Nanobody design against a helix-turn-helix domain protein

An arginine at the end of a helix marked the site on this target, a helix-turn-helix domain protein from Desulfovibrionaceae. It offered a nanobody a positive charge, a long side chain to lie against and an exposed backbone. All structures and outcomes here were computed, so they are plausible predictions that no measurement has verified.

Target sequence: MEEKIIEGSDNVFADLGLPDPEERAYKADLIMVLESIIKRRGLTQVETARLCGTDQGTLSKVLRGRVGLVSTDRLLRWIGCLGGSVRITVDETPDHVPGPVSVCFLPACP

Starting nanobody, numbered sequentially along its chain: QVQLQESGGGLVQPGGSLRLSCAASGTFYGVFEMGWYRQAPGKERELVASIASLSPPEYAESVEGRFTISRDNVKNTLYLQMNSLKPEDTAMYYCRDGLWESWGQGTQVTVSS

A model of the two together, with the target as the first chain:
Amino acid sequence: MEEKIIEGSDNVFADLGLPDPEERAYKADLIMVLESIIKRRGLTQVETARLCGTDQGTLSKVLRGRVGLVSTDRLLRWIGCLGGSVRITVDETPDHVPGPVSVCFLPACP
Amino acid sequence: QVQLQESGGGLVQPGGSLRLSCAASGTFYGVFEMGWYRQAPGKERELVASIASLSPPEYAESVEGRFTISRDNVKNTLYLQMNSLKPEDTAMYYCRDGLWESWGQGTQVTVSS
Repeated sequence: MEEKIIEGSDNVFADLGLPDPEERAYKADLIMVLESIIKRRGLTQVETARLCGTDQGTLSKVLRGRVGLVSTDRLLRWIGCLGGSVRITVDETPDHVPGPVSVCFLPACP
Repeated sequence: QVQLQESGGGLVQPGGSLRLSCAASGTFYGVFEMGWYRQAPGKERELVASIASLSPPEYAESVEGRFTISRDNVKNTLYLQMNSLKPEDTAMYYCRDGLWESWGQGTQVTVSS
């Protein structure tokens, strides 16, 4: 057996090279939260990149909507670096159907 | 997902002006990068102008000073004001949303005497 081992991932969309529209949507919502904090604090992108431990070029692309350049984990950490507090709440769906992931910015959460 | 519909193209004489519009529907956030691209016959599609929140607009060298990109987030509409048009600006013009990586169908701009 001489073939290389090909590892799959937990994301079927990534394995097929397809966009994951739900992931794009909640990443977009997280970036909107990040932008809101940046604006409220009057931060430049250079200052924001320093506070988040990233480079300004990467930050700029992410703020432009290049969600593939950033993981959800990094977005949560960046929000934390800028003084955002993140809480995750999970409700069970009826009959174990797959549930959505959604983001809200307090106090507008239902 | 977002759907994009361009309008405002047409036939114009050199030195004339046109304003292109791109109406967005669906899930639209209004802060992420959007842009105008163009494709002339036999050429590759090229970026003309882009706009994003927290950044100045960007323009291709060939159109700088003549074209102006803007966005109306109340109407969810992207604009391209094109002044001092030249025959070289003749192309199909496309609107693109960077978050969804979605394209409109295009609007034709033809500059000829």

That arginine, Arg64, formed salt bridges with the binder's Glu33 and Glu58. The binder's CDR1 loop lay across the target helix bearing Ala28, Met32 and Glu35, while CDR2 reached toward target Lys39 and CDR3 toward target Arg24. Each mutant was compared with the baseline, the best design up to that point.

The first mutant combined F32K and S55A. Binder Phe32 had nestled among target Ala28, Ile31, Met32, Arg64 and Gly65, while Ser55 only grazed the target. With both swaps in place, the binder was predicted to fall far short of the baseline. No reliable complex emerged, possibly because a charge suited that largely nonpolar patch poorly, and the pair was dropped.

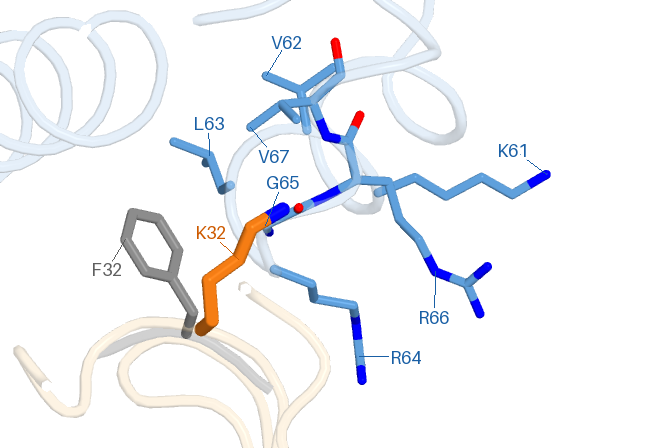
F32K overlaid on the earlier pose, with the old side chain gray, the new one orange and target residues, including Leu63, Arg64 and Gly65, blue. These views use one predicted model apiece and draw its polar contacts as dashes; the discussion ignores those that don't recur across predictions.

G98K and E101S changed CDR3, where Gly98 had brushed target Gly65 and Glu101 had formed a salt bridge with target Arg24. When they were introduced, the modelled complex was much weaker and had no dependable geometry. Removing an acid and adding a base near target arginines plausibly spoiled the charge pairing.

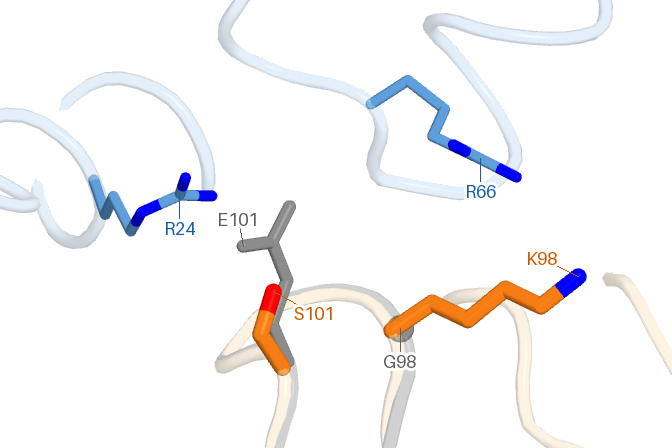
G98K and E101S overlaid on the earlier pose, with target Arg24 and Arg66.

F28Y and V31H altered CDR1. Phe28 had made no lasting contact, and Val31 had rested on target Met32 and Glu35. This mutant was predicted to gain affinity and became the baseline. His31 kept the Met32 contact and hydrogen-bonded to Glu35. Elsewhere, binder Leu99 reached target Val67, Tyr29 left target Met32, and Leu54 lost its backbone bond to target Gln45. A polar partner for Glu35 may have helped, though neither swap was tested alone.

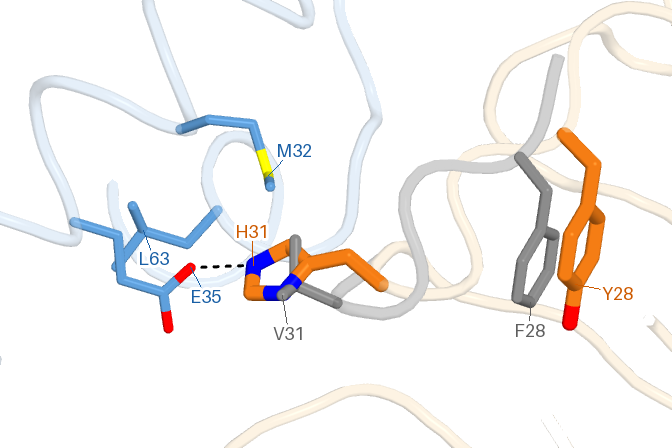
V31H and F28Y, with target Met32, Glu35 and Leu63.

H31Y replaced that histidine, the partner of target Met32 and Glu35, and S53F replaced a CDR2 serine that then had no consistent contact. Per the model, the pair probably impaired recognition severely. The binder could not be placed with confidence, perhaps because two large rings crowded the helix around Glu35.

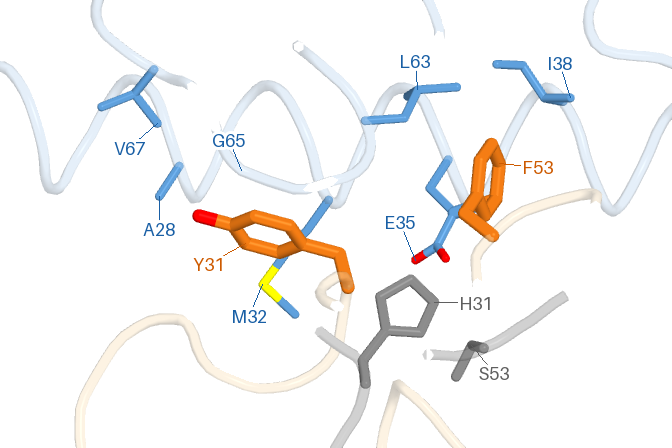
H31Y and S53F, with target Met32, Glu35 and Ile38.

L54W and L99W enlarged two binder leucines. Leu54 had leaned on target Glu35 and Lys39, while Leu99 had touched target Ala28 and Val67 and bonded through its backbone to Arg24. Against the target, this form performed far worse than the baseline in the prediction. It found no convincing fit, suggesting that at least one position lacked room for tryptophan.

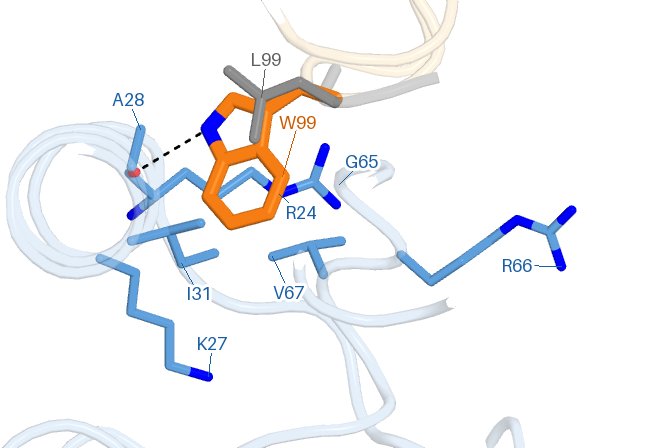
L99W, with target Arg24, Ala28 and Val67.

F32G came with W100Y. Binder Phe32 had spanned the target from Ala28 and Met32 to Arg64, and Trp100 in CDR3 had covered target Pro21, Arg24 and Ala25. With these swaps, the target was expected to be engaged far less well than by the baseline. The binding mode was unresolved. Glycine probably left a hollow where the ring had been, although W100Y may have contributed.

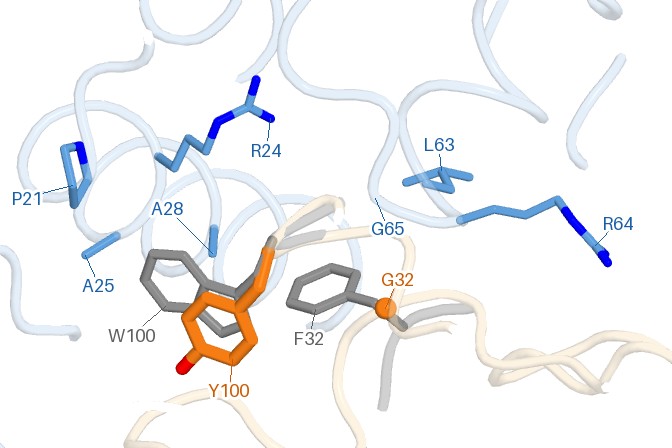
F32G and W100Y overlaid on the earlier pose, with target Pro21, Arg24, Ala28 and Arg64.

S50V and G98A changed two binder residues that had only skimmed target Arg64 and Gly65, respectively. With them in place, the binder appeared in the model to outbind the baseline, and both were carried forward. The new side chains touched the same residues just as lightly, so the contacts did not explain the gain.

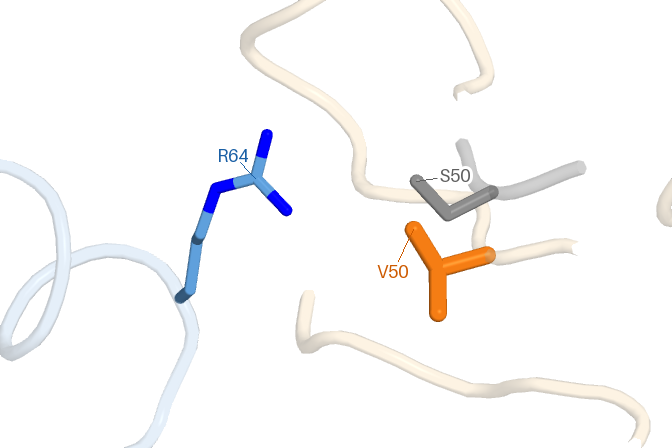
S50V beside target Arg64.

Y29K and S55W followed. Binder Tyr29 now lay on target Ala28 and Met32 and hydrogen-bonded to Asp29 and the Ala25 backbone, while binder Ser55 bonded to target Arg64. When the swaps were introduced, the predicted complex was far weaker. The binder shifted, with Trp55 meeting target Thr44, Gln45 and Leu63 and bonding to the Leu43 backbone. Lys29 found no lasting partner, and binder Leu99 lost target Arg24 and Ala28. The new contacts, including some from binder Tyr28 and Ser53, apparently did not repay those losses.

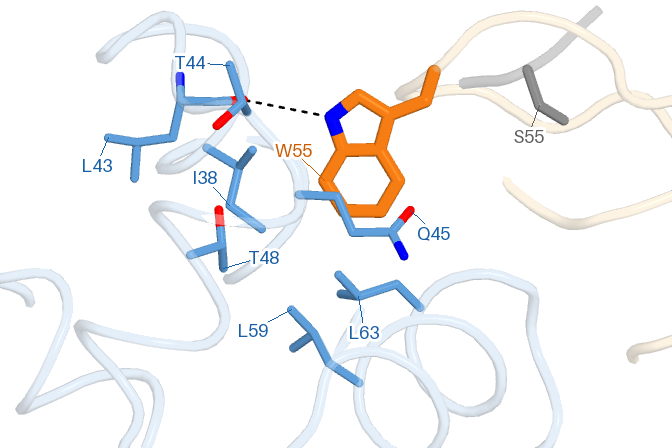
S55W, with target Leu43, Thr44, Gln45 and Leu63.

Y29F removed the hydroxyl from the tyrosine bonded to target Asp29, and E33D shortened the CDR1 acid that held target Arg64 by a salt bridge, packing and a backbone hydrogen bond. The mutant was predicted to lose much of its affinity. No trustworthy arrangement was found. Aspartate may have lacked the reach for Arg64, or the hydroxyl may have mattered in this pose.

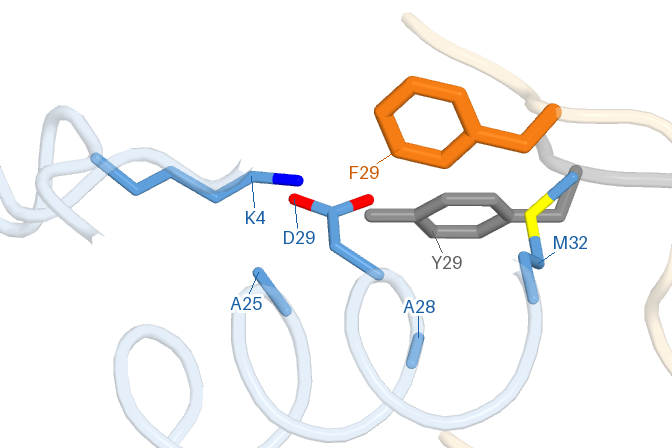
Y29F overlaid on the earlier pose, with target Ala25, Ala28 and Asp29.

W100L, a single swap, replaced the CDR3 tryptophan lying on target Pro21, Arg24 and Ala25. Per the model, it probably enhanced recognition greatly, and this mutant became the baseline. The pose shifted, and Leu100 settled against target Val12, Phe13 and Leu16. Binder Tyr28 gained target Val12, Phe13 and Ala28, while Tyr29 gave up target Ala25 and Ala28. The smaller, branched side chain seemed to let both loops bury a more hydrophobic patch than tryptophan had covered.

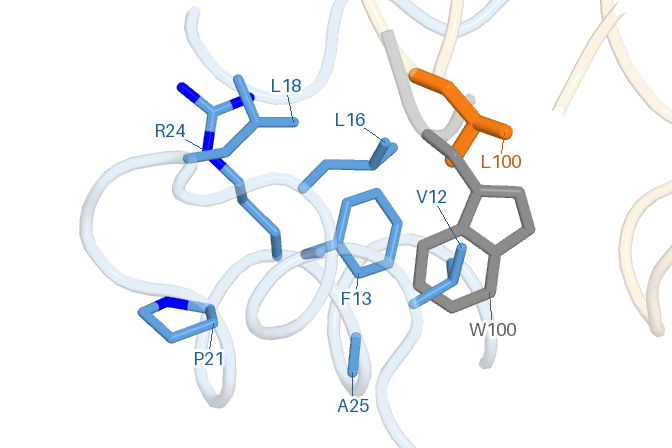
W100L, with target Val12, Phe13, Leu16, Pro21, Arg24 and Ala25.

F32Y added a hydroxyl to the binder ring beside target Ile31 and Met32, and S55R replaced the serine bonded to target Arg64. Against the target, this form was computed to perform far worse than the baseline, with no clear docking position. Burying a hydroxyl or bringing a positive charge near Arg64 could each have been costly.

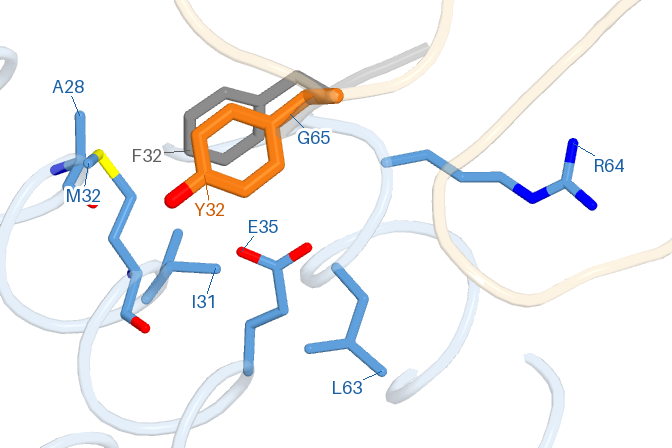
F32Y overlaid on the earlier pose, with target Ile31, Met32 and Arg64.

V50N put an amide where the CDR2 valine had made glancing contact with target Arg64. With it in place, the target was engaged about as well as by the baseline in the model. Asn50 stayed marginal, and binder Ser55 gained a hydrogen bond to target Gln45. The position probably lay too far out for this change in polarity to matter, and valine stayed.

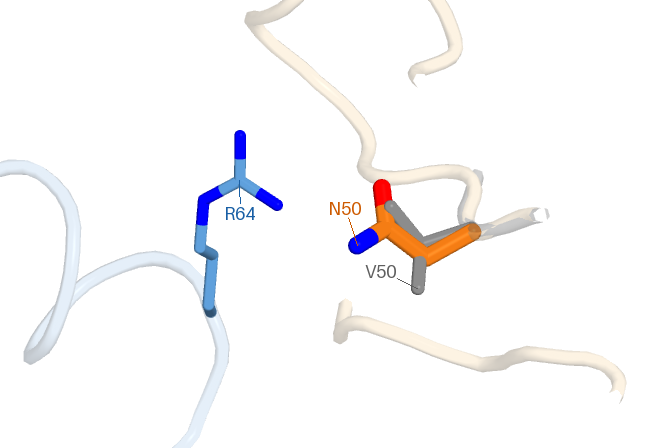
V50N beside target Arg64.

S53G removed a CDR2 side chain that by now hydrogen-bonded to target Glu35 and Lys39. With this swap, the modelled binder appeared to underperform the baseline by a wide margin. Gly53 scarcely reached either residue, binder His31 stopped packing against Glu35, and binder Leu54 lost its regained backbone bond to target Gln45. The serine's bonds had probably steadied the neighboring contacts too.

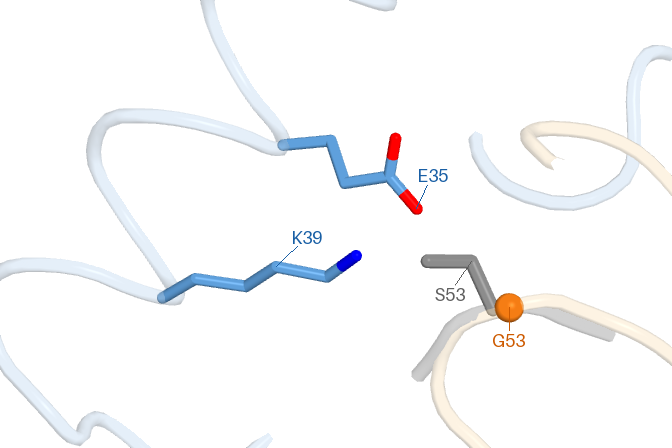
S53G, with target Glu35 and Lys39.

S53R changed the same partner of target Glu35 and Lys39, alongside L99I at the CDR3 leucine touching target Phe13, Ala28 and Gly65. When both were introduced, the computed complex was much weaker and its structure uncertain. Arginine may have been too long or repelled by Lys39, and isoleucine's branch near the backbone may have fitted poorly.

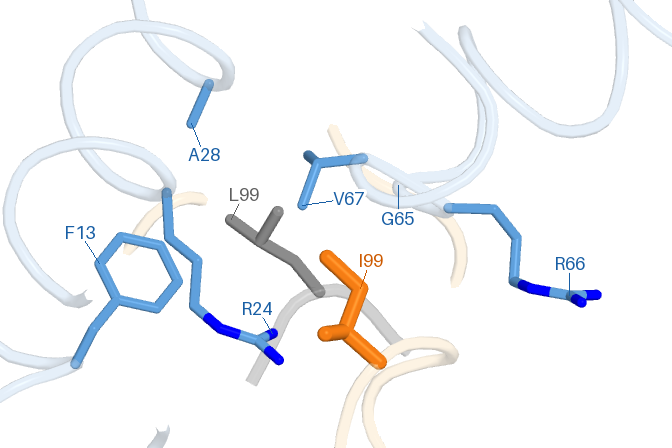
L99I overlaid on the earlier pose, with target Phe13, Ala28 and Gly65.

S53N offered target Glu35 and Lys39 an amide in place of the serine hydroxyl. The mutant was predicted to keep roughly the baseline's affinity, and serine was retained. Asn53 bonded to Glu35 and lay against both residues. Binder His31 and Leu54 lost some packing, though Leu54 gained some on target Gln45. A compact hydrogen-bonding partner for Glu35 seemed sufficient.

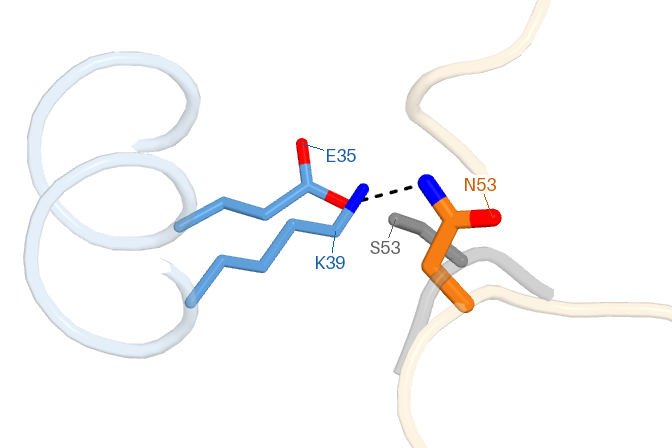
S53N, with target Glu35 and Lys39.

L99M put an unbranched chain where binder Leu99 had met target Phe13, Ala28 and Gly65. Per the model, it probably impaired recognition sharply. Met99 touched the same residues, so the contacts left the loss unexplained, though methionine's different shape and greater flexibility might have played a part.

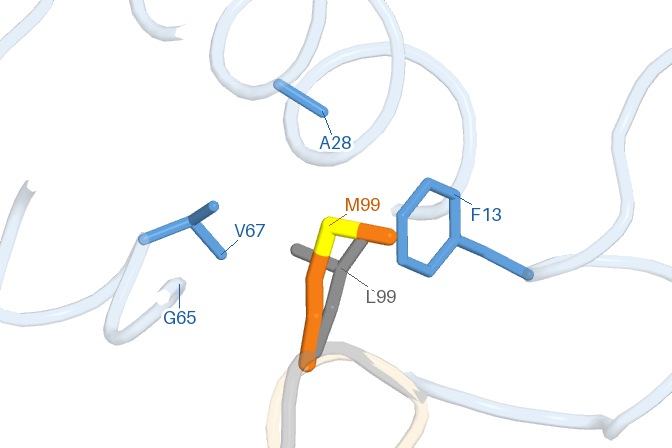
L99M, with target Phe13, Ala28, Gly65 and Val67.

The best design overall carried F28Y, V31H, S50V, G98A and W100L. It was predicted to bind far better than the starting nanobody, with a confidently modelled interface.

Final sequence: QVQLQESGGGLVQPGGSLRLSCAASGTYYGHFEMGWYRQAPGKERELVAVIASLSPPEYAESVEGRFTISRDNVKNTLYLQMNSLKPEDTAMYYCRDALLESWGQGTQVTVSS

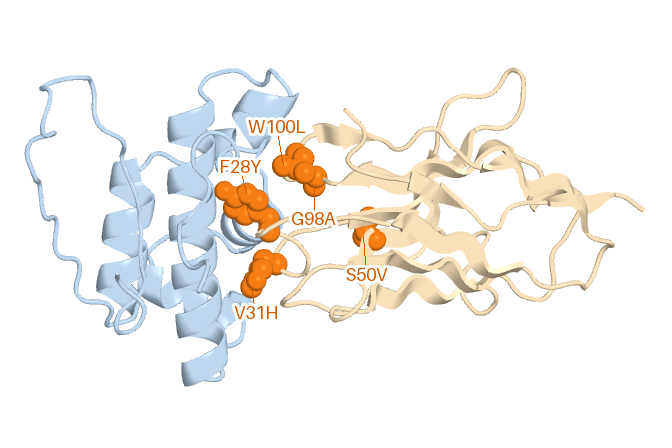
The whole final complex, with the target pale blue, the binder pale orange and side chains that differ from the start as orange spheres.

The predictions favored a hydrophobic center flanked by polar contacts. Binder Phe32 filled the space by target Ala28, Ile31 and Met32, Leu99 adjoined it, and Leu100 and Tyr28 covered the patch around target Val12 and Phe13. Single swaps supported leucine over tryptophan at binder position 100, leucine over methionine at 99, and serine or asparagine over glycine at 53, while position 50 accepted valine or asparagine. The favored design also set His31 against target Glu35, Leu54 against target Ile38 and Leu63, Glu33, Ser55 and Glu58 around target Arg64, and Glu101 against target Arg24.

The predictions disfavored replacing binder Phe32, shortening or removing the acids at 33 and 101, adding positive charge to the contact loops, and putting large rings at 31, 53, 54, 55 or 99. Those cautions all came from paired swaps, so each was less certain than the preferences for leucine at 99 and 100 and a small hydrogen-bonding side chain at 53.